Target, NADPH-dependent 7-cyano-7-deazaguanine reductase from Bacteria (possibly one domain of it): MTEKFRQLGSGETKYEYQVNPELLETFTNPYPDRPYKVTFTTQEVTSLCPITGQPDFYRITIRYIPARHCLESKSLKLYLFSFRQSGMFAETMANRILDDLVQVCGPRWMQVESVMNPRGGIGLTVVVEHGVDDLV
Binder, the starting nanobody (VHH, 115 residues): QVQLQESGGGLVQAGGSLRLSCAASGSSSPIELGTWYRQAPGKQREWVATMFTGLPDMYASSVEGRFTLSRDNAKNTVYLQMNSLKPEDTAVYYCNLFIDDEFYWGQGTQVTVSS

The two are predicted to dock like this:
């Protein structure tokens, strides 16, 4: 009940601080008869370094070709927020995101690209894929 | 070409306050993510706080309750209000801003807290 004095000021948004794929929602693909790509990009994803306990900040790009279901974007943001206090390597997080999204929406193809903000000059990019991208 | 100007550092006695500023020039795009790091002599750079656009801000446990993030979108500037300063807060403070799909670093500003 104290979230109202934080930067969002919203008492109606419930944030979860443990990875929770049950937050994910989908809607029926309105155009199932033609393939198309959907792209979601956010820079507001955070997890904790398992070694130092300090947060890492990621640009996450999700690209997919929907089959029967499309990801609902508000629930996707809440799902991604749920990583904020979890200790994970970048490789683990990207693969977990892919697996959870595939499970919930069953896409024909999906790619998760995770670009970690470099703090010491070494960049880390993880790209994970499911399915086949036959849309050119 | 985006350039960052940090300011507001200096010498202050323990218990005092400072406000750091990080102003972005060379772009009209909004700041989407703003982070402060600090590096004390002989230590590794450590995360201090991060301001988000649509999510709760984050603070390191060592500064939570004492430091507060804010922004002025008209000036494309992020602020770090530092209250109840302690000698262990002495460090060079760096801002890191995400603007227009790119991260930019400031040059650093010295904060020195005397006992």
């Amino acid at each position: 009940m104290t979230e109202k004095f934080r930067q969002l000021g919203s008492g109606e948004t419930k944030y979860e601080y443990q990875v929770n794929p049950e937050l994910l929602e989908t809607f029926t693909n309105p155009y199932p008869d033609r393939p198309y790509k959907v792209t979601f990009t956010t820079q507001e994803v955070t997890s904790l370094c398992p070694i130092t306990g300090q947060p890492d900040f990621y640009r996450i790009t999700i690209r997919y070709i929907p089959a029967r279901h499309c990801l609902e974007s508000k629930s996707l943001k809440l799902y991604l927020f749920s990583f904020r206090q979890s200790g994970m390597f970048a490789e683990t997080m990207a693969n977990r995101i892919l697996d959870d999204l595939v499970q919930v929406c069953g896409p024909r193809w999906m790619q998760v690209e995770s670009v970690m903000n470099p703090r010491g000059g070494i960049g880390l990019t993880v790209v994970v894929e499911h399915g086949v991208d036959d849309l050119v | 070409q985006v350039q960052l100007q940090e300011s507001g550092g200096g010498l202050v006695q323990a218990g005092g306050s400072l406000r750091l500023s990080c102003a972005a020039s060379g772009s009209s795009s909004p700041i989407e993510l703003g982070t402060w790091y600090r590096q004390a002599p002989g230590k590794q750079r450590e995360w201090v706080a991060t301001m988000f656009t649509g999510l709760p801000d984050m603070y390191a446990s060592s500064v939570e309750g004492r430091f507060t993030l804010s922004r002025d979108n008209a000036k494309n500037t992020v602020y770090l209000q530092m209250n109840s300063l302690k000698p262990e807060d002495t460090a060079v403070y760096y801002c890191n801003l995400f603007i227009d799909d790119e991260f930019y670093w400031g040059q650093g500003t010295q904060v020195t807290v005397s006992s």

Numbering is sequential along each chain as shown. Every structure and every binding outcome below came out of a model; nothing was measured.

The site on the target combined a nonpolar patch with a charged rim. Pro55 and Phe57 sat on strands, Phe81 on a helix and Tyr15 in a loop. Around them were Glu44, Lys77, Arg84 and Arg59, with Gln43, Asn117 and Pro118 in nearby loops. In the starting model, the binder's CDR2 covered most of the patch: its Phe52 lay against target Phe57, Glu44 and Arg84, and its Leu55 and Pro56 against target Tyr15 and Phe81. Binder Trp47 covered target Pro55 and Phe57, while CDR3 reached target Arg59 through Asp101 and target Gln43 through Phe98. This starting binder was the first reference; each mutant below was compared with the reference of its moment.

Mutant 1 carried L55R and P56D, both in CDR2. Introducing this pair into the binder was predicted to lower its affinity for the target by a wide margin, so the reference stayed. Leu55 had rested on target Tyr15, Glu44 and Phe81; Pro56 had touched Tyr15 and Phe81 and made a backbone hydrogen bond to Arg84. The model found no reliable placement for the mutant. Two charged side chains probably suited the aromatic surface of Tyr15 and Phe81 poorly, though the pair cannot say which mattered more.

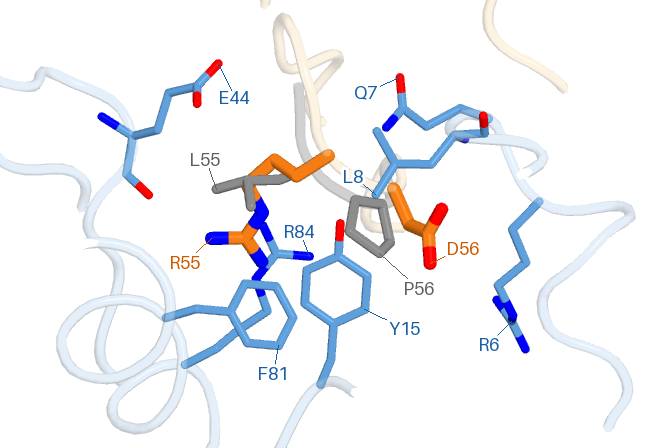
L55R and P56D laid onto the earlier design's pose, with the old side chains in gray, the new ones in orange and target residues including Tyr15, Glu44, Phe81 and Arg84 in blue. The close-ups each come from a single predicted structure, whose polar contacts are dashed; the text follows the consensus of the predictions, so the two can differ.

Mutant 2 carried L55G, M58I and D101E. My annotation: probably a far worse binder, by the model's prediction, and the reference stayed. Leu55 was as described above, Met58 had lain against target Thr46, Pro55 and Arg84, and Asp101 had formed a salt bridge with target Arg59. No dependable pose came back. Glycine has no side chain to cover Phe81, which may have contributed, but three replacements went in together and none can be singled out.

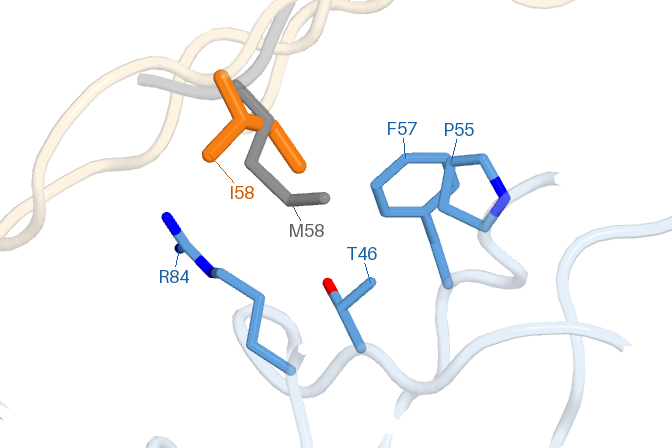
M58I laid onto the earlier design's pose, with target Thr46, Pro55, Phe57 and Arg84.

Mutant 3 carried F98I, a single replacement in CDR3. Once it was made, the interaction with the target was predicted to be strengthened, and F98I was carried forward. Phe98 had packed against target Gln43; Ile98 made only light contact with Gln43 and Asn117. The gains were next door, where binder Asp101 picked up a hydrogen bond to Gln43 and binder Phe103 now touched Pro118. The smaller side chain possibly let its neighbors settle closer.

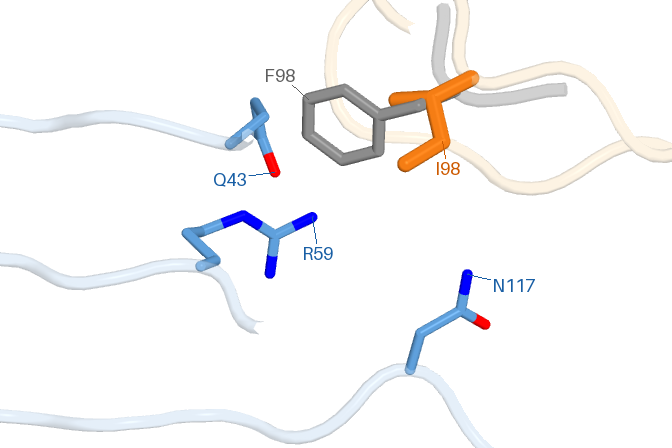
F98I, with target Gln43, Arg59 and Asn117.

Mutant 4 carried P56Q alone. Regarding the target, it was predicted to be a much worse binder than the reference, which stayed. Pro56 had sat on target Tyr15 and Phe81, with its backbone hydrogen-bonded to Arg84; with Gln56 the model could not settle on a pose. Glutamine is polar and more flexible than proline, a likely handicap between two aromatic residues.

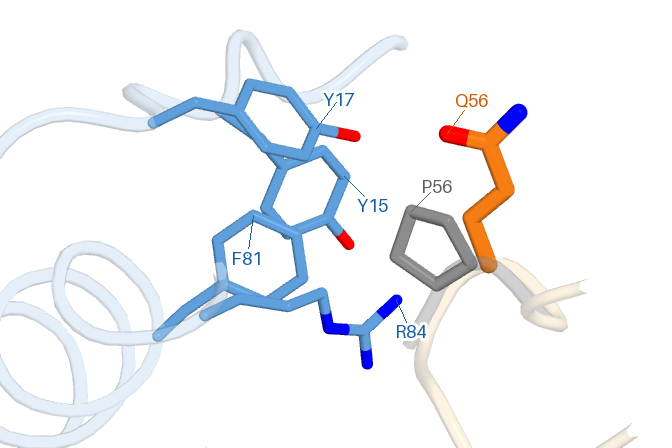
P56Q laid onto the earlier design's pose, with target Tyr15, Tyr17, Phe81 and Arg84.

Mutant 5 carried D57L and D101S. All told, it was predicted to bind the target far more weakly, and the reference stayed. Asp57 had only grazed target Arg84, whereas Asp101 held a salt bridge with Arg59 and a hydrogen bond to Gln43. The complex was not modelled with any confidence. Serine is shorter and uncharged, so it could not have kept the salt bridge, but D57L came along too and the blame stays shared.

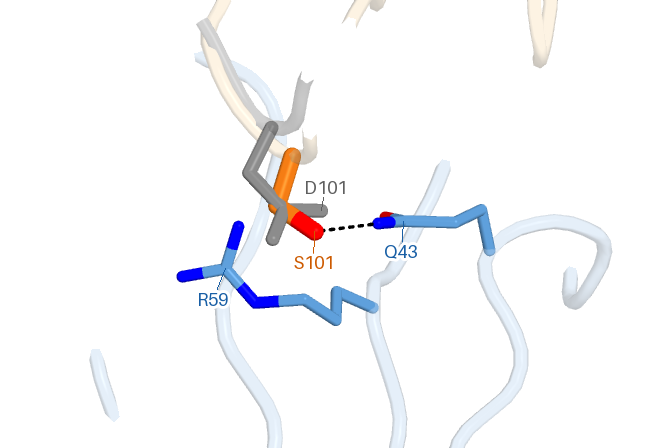
D101S, with target Gln43 and Arg59.

Mutant 6 carried F52H alone. Introducing it into the binder was predicted to lower affinity for the target severely, so the reference stayed. Phe52 had been packed against target Glu44, Phe57 and Arg84, and the histidine version gave no believable pose. Histidine's ring is smaller and more polar, which probably made it a poorer cover for this spot.

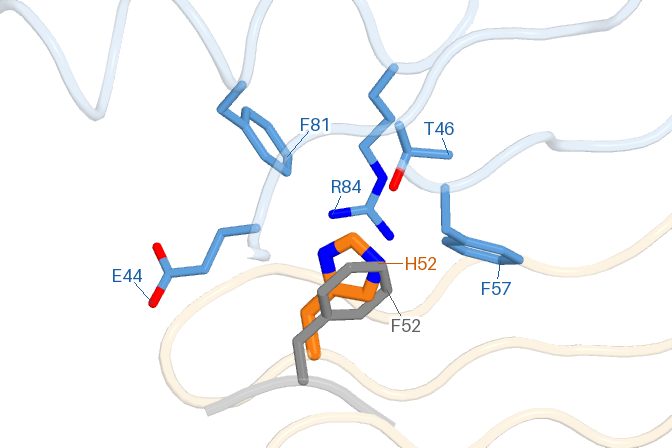
F52H, with target Glu44, Thr46, Phe57, Phe81 and Arg84.

Mutant 7 carried F52Y, L55V and D101E. My annotation: probably a far worse binder, again as predicted, and the reference stayed. Phe52 had its contacts from before, Leu55 touched target Tyr15, Glu44, Lys77 and Phe81, and Asp101 bridged to Arg59. All three replacements were conservative, yet no trustworthy pose emerged. The contacts don't explain why.

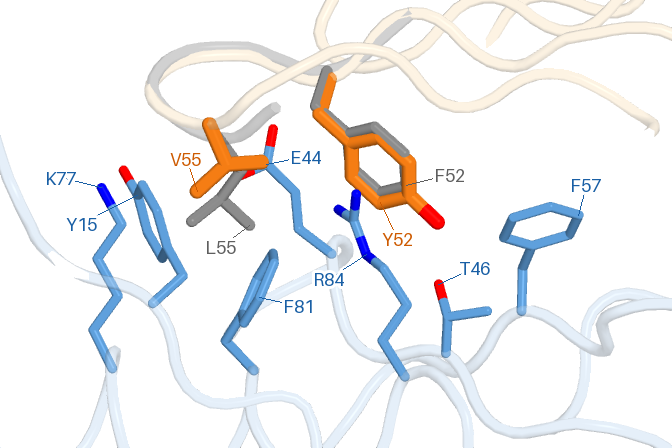
F52Y and L55V laid onto the earlier design's pose, with target residues including Tyr15, Glu44, Phe57, Lys77, Phe81 and Arg84.

Mutant 8 carried F52Y, G54T and D101E. Once these were made, the interaction with the target was predicted to be strengthened, and all three were carried forward. Tyr52 kept target Glu44 and Arg84, lost Phe57, and gained a hydrogen bond to Thr46. Gly54 had offered only a backbone hydrogen bond to Tyr15; Thr54 made one to Glu44 instead, plus side-chain hydrogen bonds to Glu44 and Lys77. Glu101 kept the salt bridge with Arg59 but not the hydrogen bond to Gln43. The new hydroxyl groups probably suited this polar rim, although the trio was never separated.

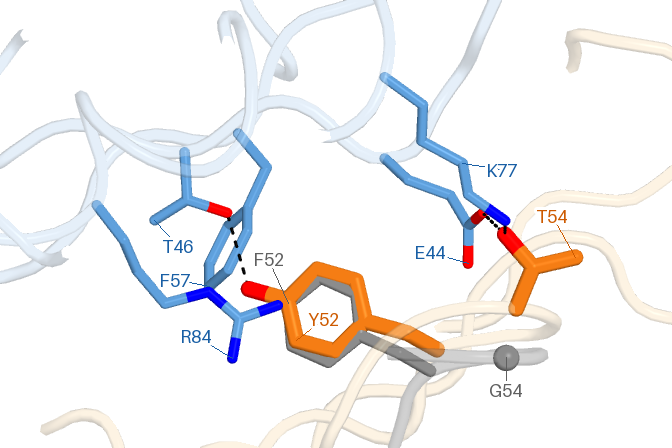
F52Y and G54T, with target Glu44, Thr46, Phe57, Lys77 and Arg84.

Mutant 9 carried D57N alone. Regarding the target, it was predicted to be about as good a binder as the reference, which stayed. Both Asp57 and Asn57 merely brushed target Arg84, so the lost charge probably had little to act on. Elsewhere, binder Asn96 lost its hydrogen bond to target Asn117, without visible cost.

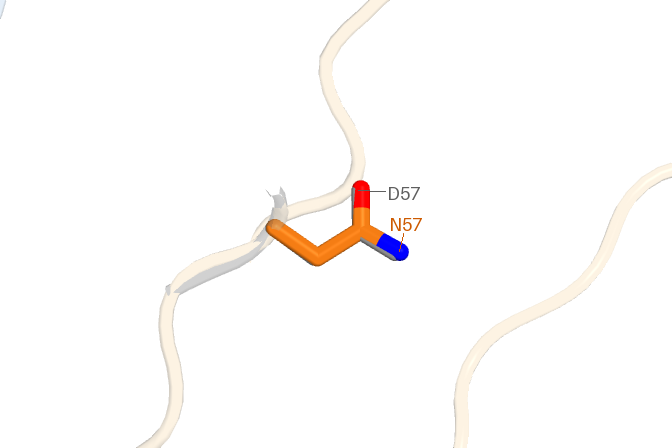
D57N, with no target residue close enough to be drawn.

Mutant 10 carried L33I alone, in CDR1. All told, it was predicted to bind the target more weakly, and the reference stayed. Leu33 had packed on target Phe57; Ile33 lay against Gln43 and Glu44 instead, and binder Glu32 lost its contact with Gln43. Trading an aromatic partner for polar ones is a plausible reason, since isoleucine is just as nonpolar as leucine.

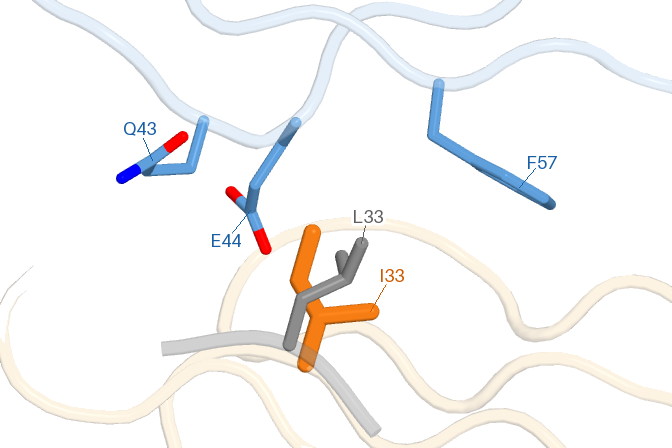
L33I, with target Gln43, Glu44 and Phe57.

Mutant 11 carried T54Q and M58E. Introducing the two into the binder was predicted to lower its affinity for the target drastically, so the reference stayed. Thr54 had been hydrogen-bonded to target Glu44 and Lys77, and Met58 had packed on Arg84. No usable pose was returned. Glutamate's opposite charge to Arg84 evidently did not rescue the pair; losing methionine's nonpolar surface may have hurt, but T54Q may have as well.

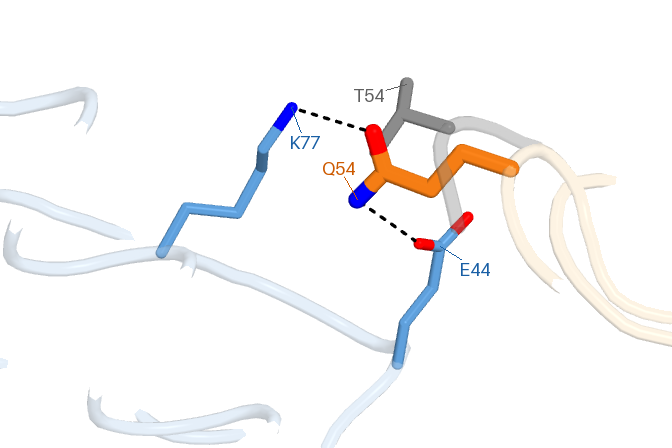
T54Q, with target Glu44 and Lys77.

Mutant 12 carried Y52F and M58K. My annotation: probably a far worse binder, on the model's prediction, and the reference stayed. Tyr52 had held target Glu44, Arg84 and Thr46, the last by a hydrogen bond that phenylalanine cannot make. Met58 had packed on Arg84, where lysine brings a like charge. That repulsion is a reasonable suspect, but the model gave no firm pose to check it against.

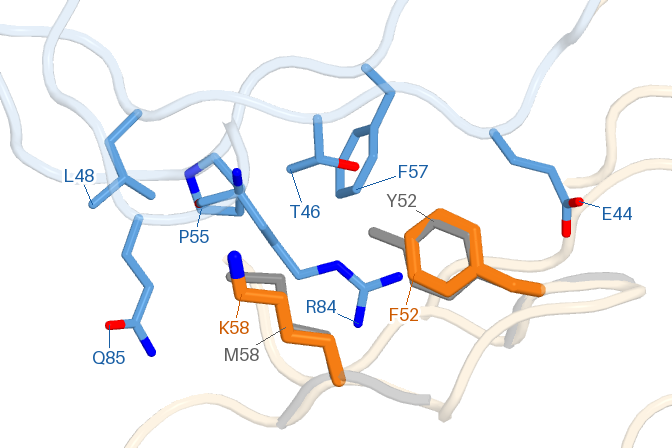
Y52F and M58K laid onto the earlier design's pose, with target residues including Glu44, Thr46, Pro55, Phe57 and Arg84.

Mutant 13 carried T35V in CDR1 and L55V in CDR2. Once both were made, the interaction with the target was predicted to be strengthened, and both were carried forward. Residue 35 packed on target Phe57 before and after, now without threonine's hydroxyl, which probably suits an aromatic neighbor. Val55 kept Glu44, Lys77 and Phe81 and added Tyr15. L55V had also been in mutant 7, which fared badly, so its effect seems to depend on its company.

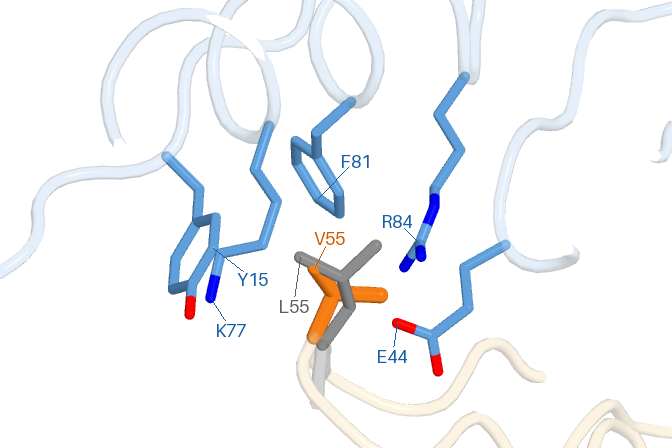
L55V, with target Tyr15, Glu44, Lys77, Phe81 and Arg84.

Mutant 14 carried Y52F and T54R. Regarding the target, it was predicted to be a worse binder than the reference, which stayed. Phe52 regained target Phe57 but gave up the hydrogen bond to Thr46. Arg54 kept only a backbone hydrogen bond to Glu44, losing the side-chain one and the backbone one to Lys77. Binder Tyr37 and Met58 gained contacts with Arg119 and Pro55, apparently not enough to compensate. Arginine near Lys77 puts like charges together, a possible part of the loss.

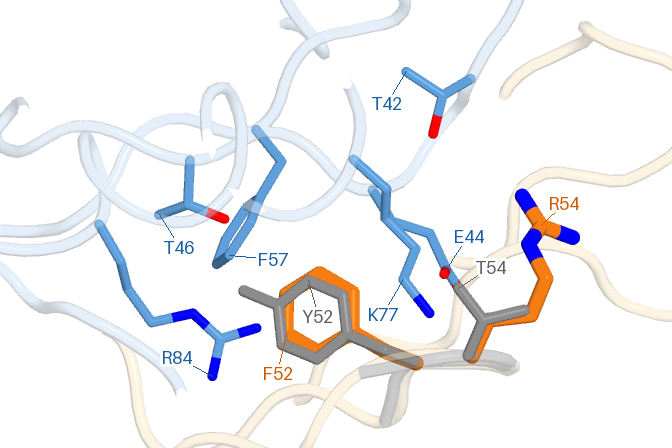
Y52F and T54R, with target residues including Glu44, Thr46, Phe57, Lys77 and Arg84.

Mutant 15 carried E101Q alone. All told, it was predicted to bind the target about equally well, and the reference stayed. Glu101 and Gln101 both packed on target Arg59. They are nearly the same size, so at this point the contact probably relied more on reach than on charge.

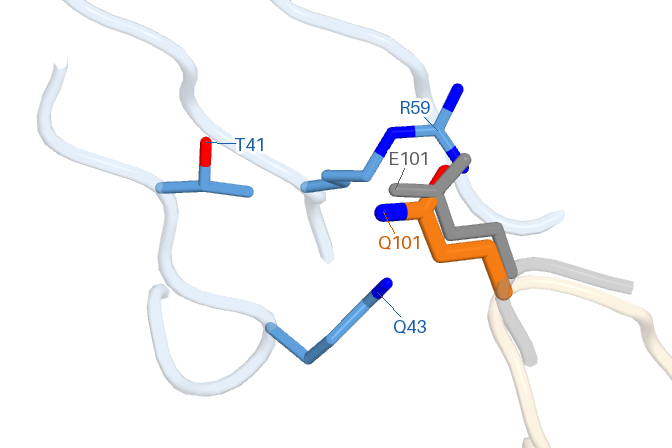
E101Q, with target Thr41, Gln43 and Arg59.

The overall best was therefore mutant 13, carrying T35V, F52Y, G54T, L55V, F98I and D101E, and predicted to bind far better than the starting nanobody: QVQLQESGGGLVQAGGSLRLSCAASGSSSPIELGVWYRQAPGKQREWVATMYTTVPDMYASSVEGRFTLSRDNAKNTVYLQMNSLKPEDTAVYYCNLIIDEEFYWGQGTQVTVSS

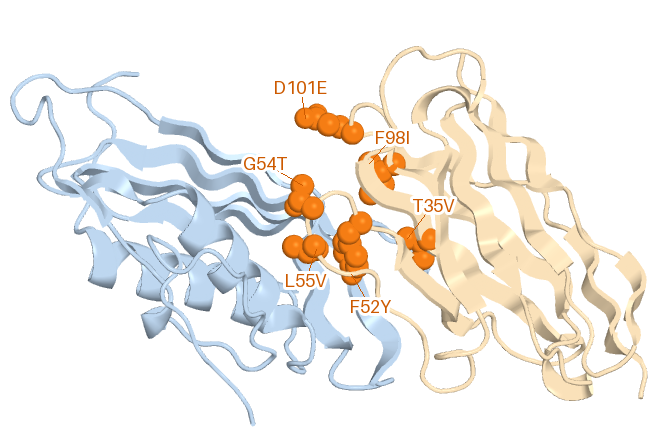
The whole final complex, target in pale blue and binder in pale orange, with the side chains that differ from the start shown as orange spheres.

So what does this target want? The predictions favor a nonpolar core on the binder facing target Phe57 and Pro55: Trp47, Leu33 rather than isoleucine, and probably Val35. Position 52 wants a full-sized aromatic ring; tyrosine looks preferable to phenylalanine, though that was only seen in combinations, and histidine did badly by itself. Position 54 seems to suit a small hydroxyl side chain that can reach target Glu44 and Lys77; glutamine and arginine both sat in losing pairs. At 55, keep a compact aliphatic residue over target Tyr15 and Phe81, and leave Pro56 alone. Met58 is best kept, since isoleucine, glutamate and lysine all appeared in poor mutants, never alone. In CDR3, Ile98 is favored, and position 101 wants a side chain long enough to rest on target Arg59, with glutamate and glutamine about equal. Position 57 looks tolerant of asparagine. Above all, avoid putting charge or extra polarity over the Tyr15 and Phe81 patch.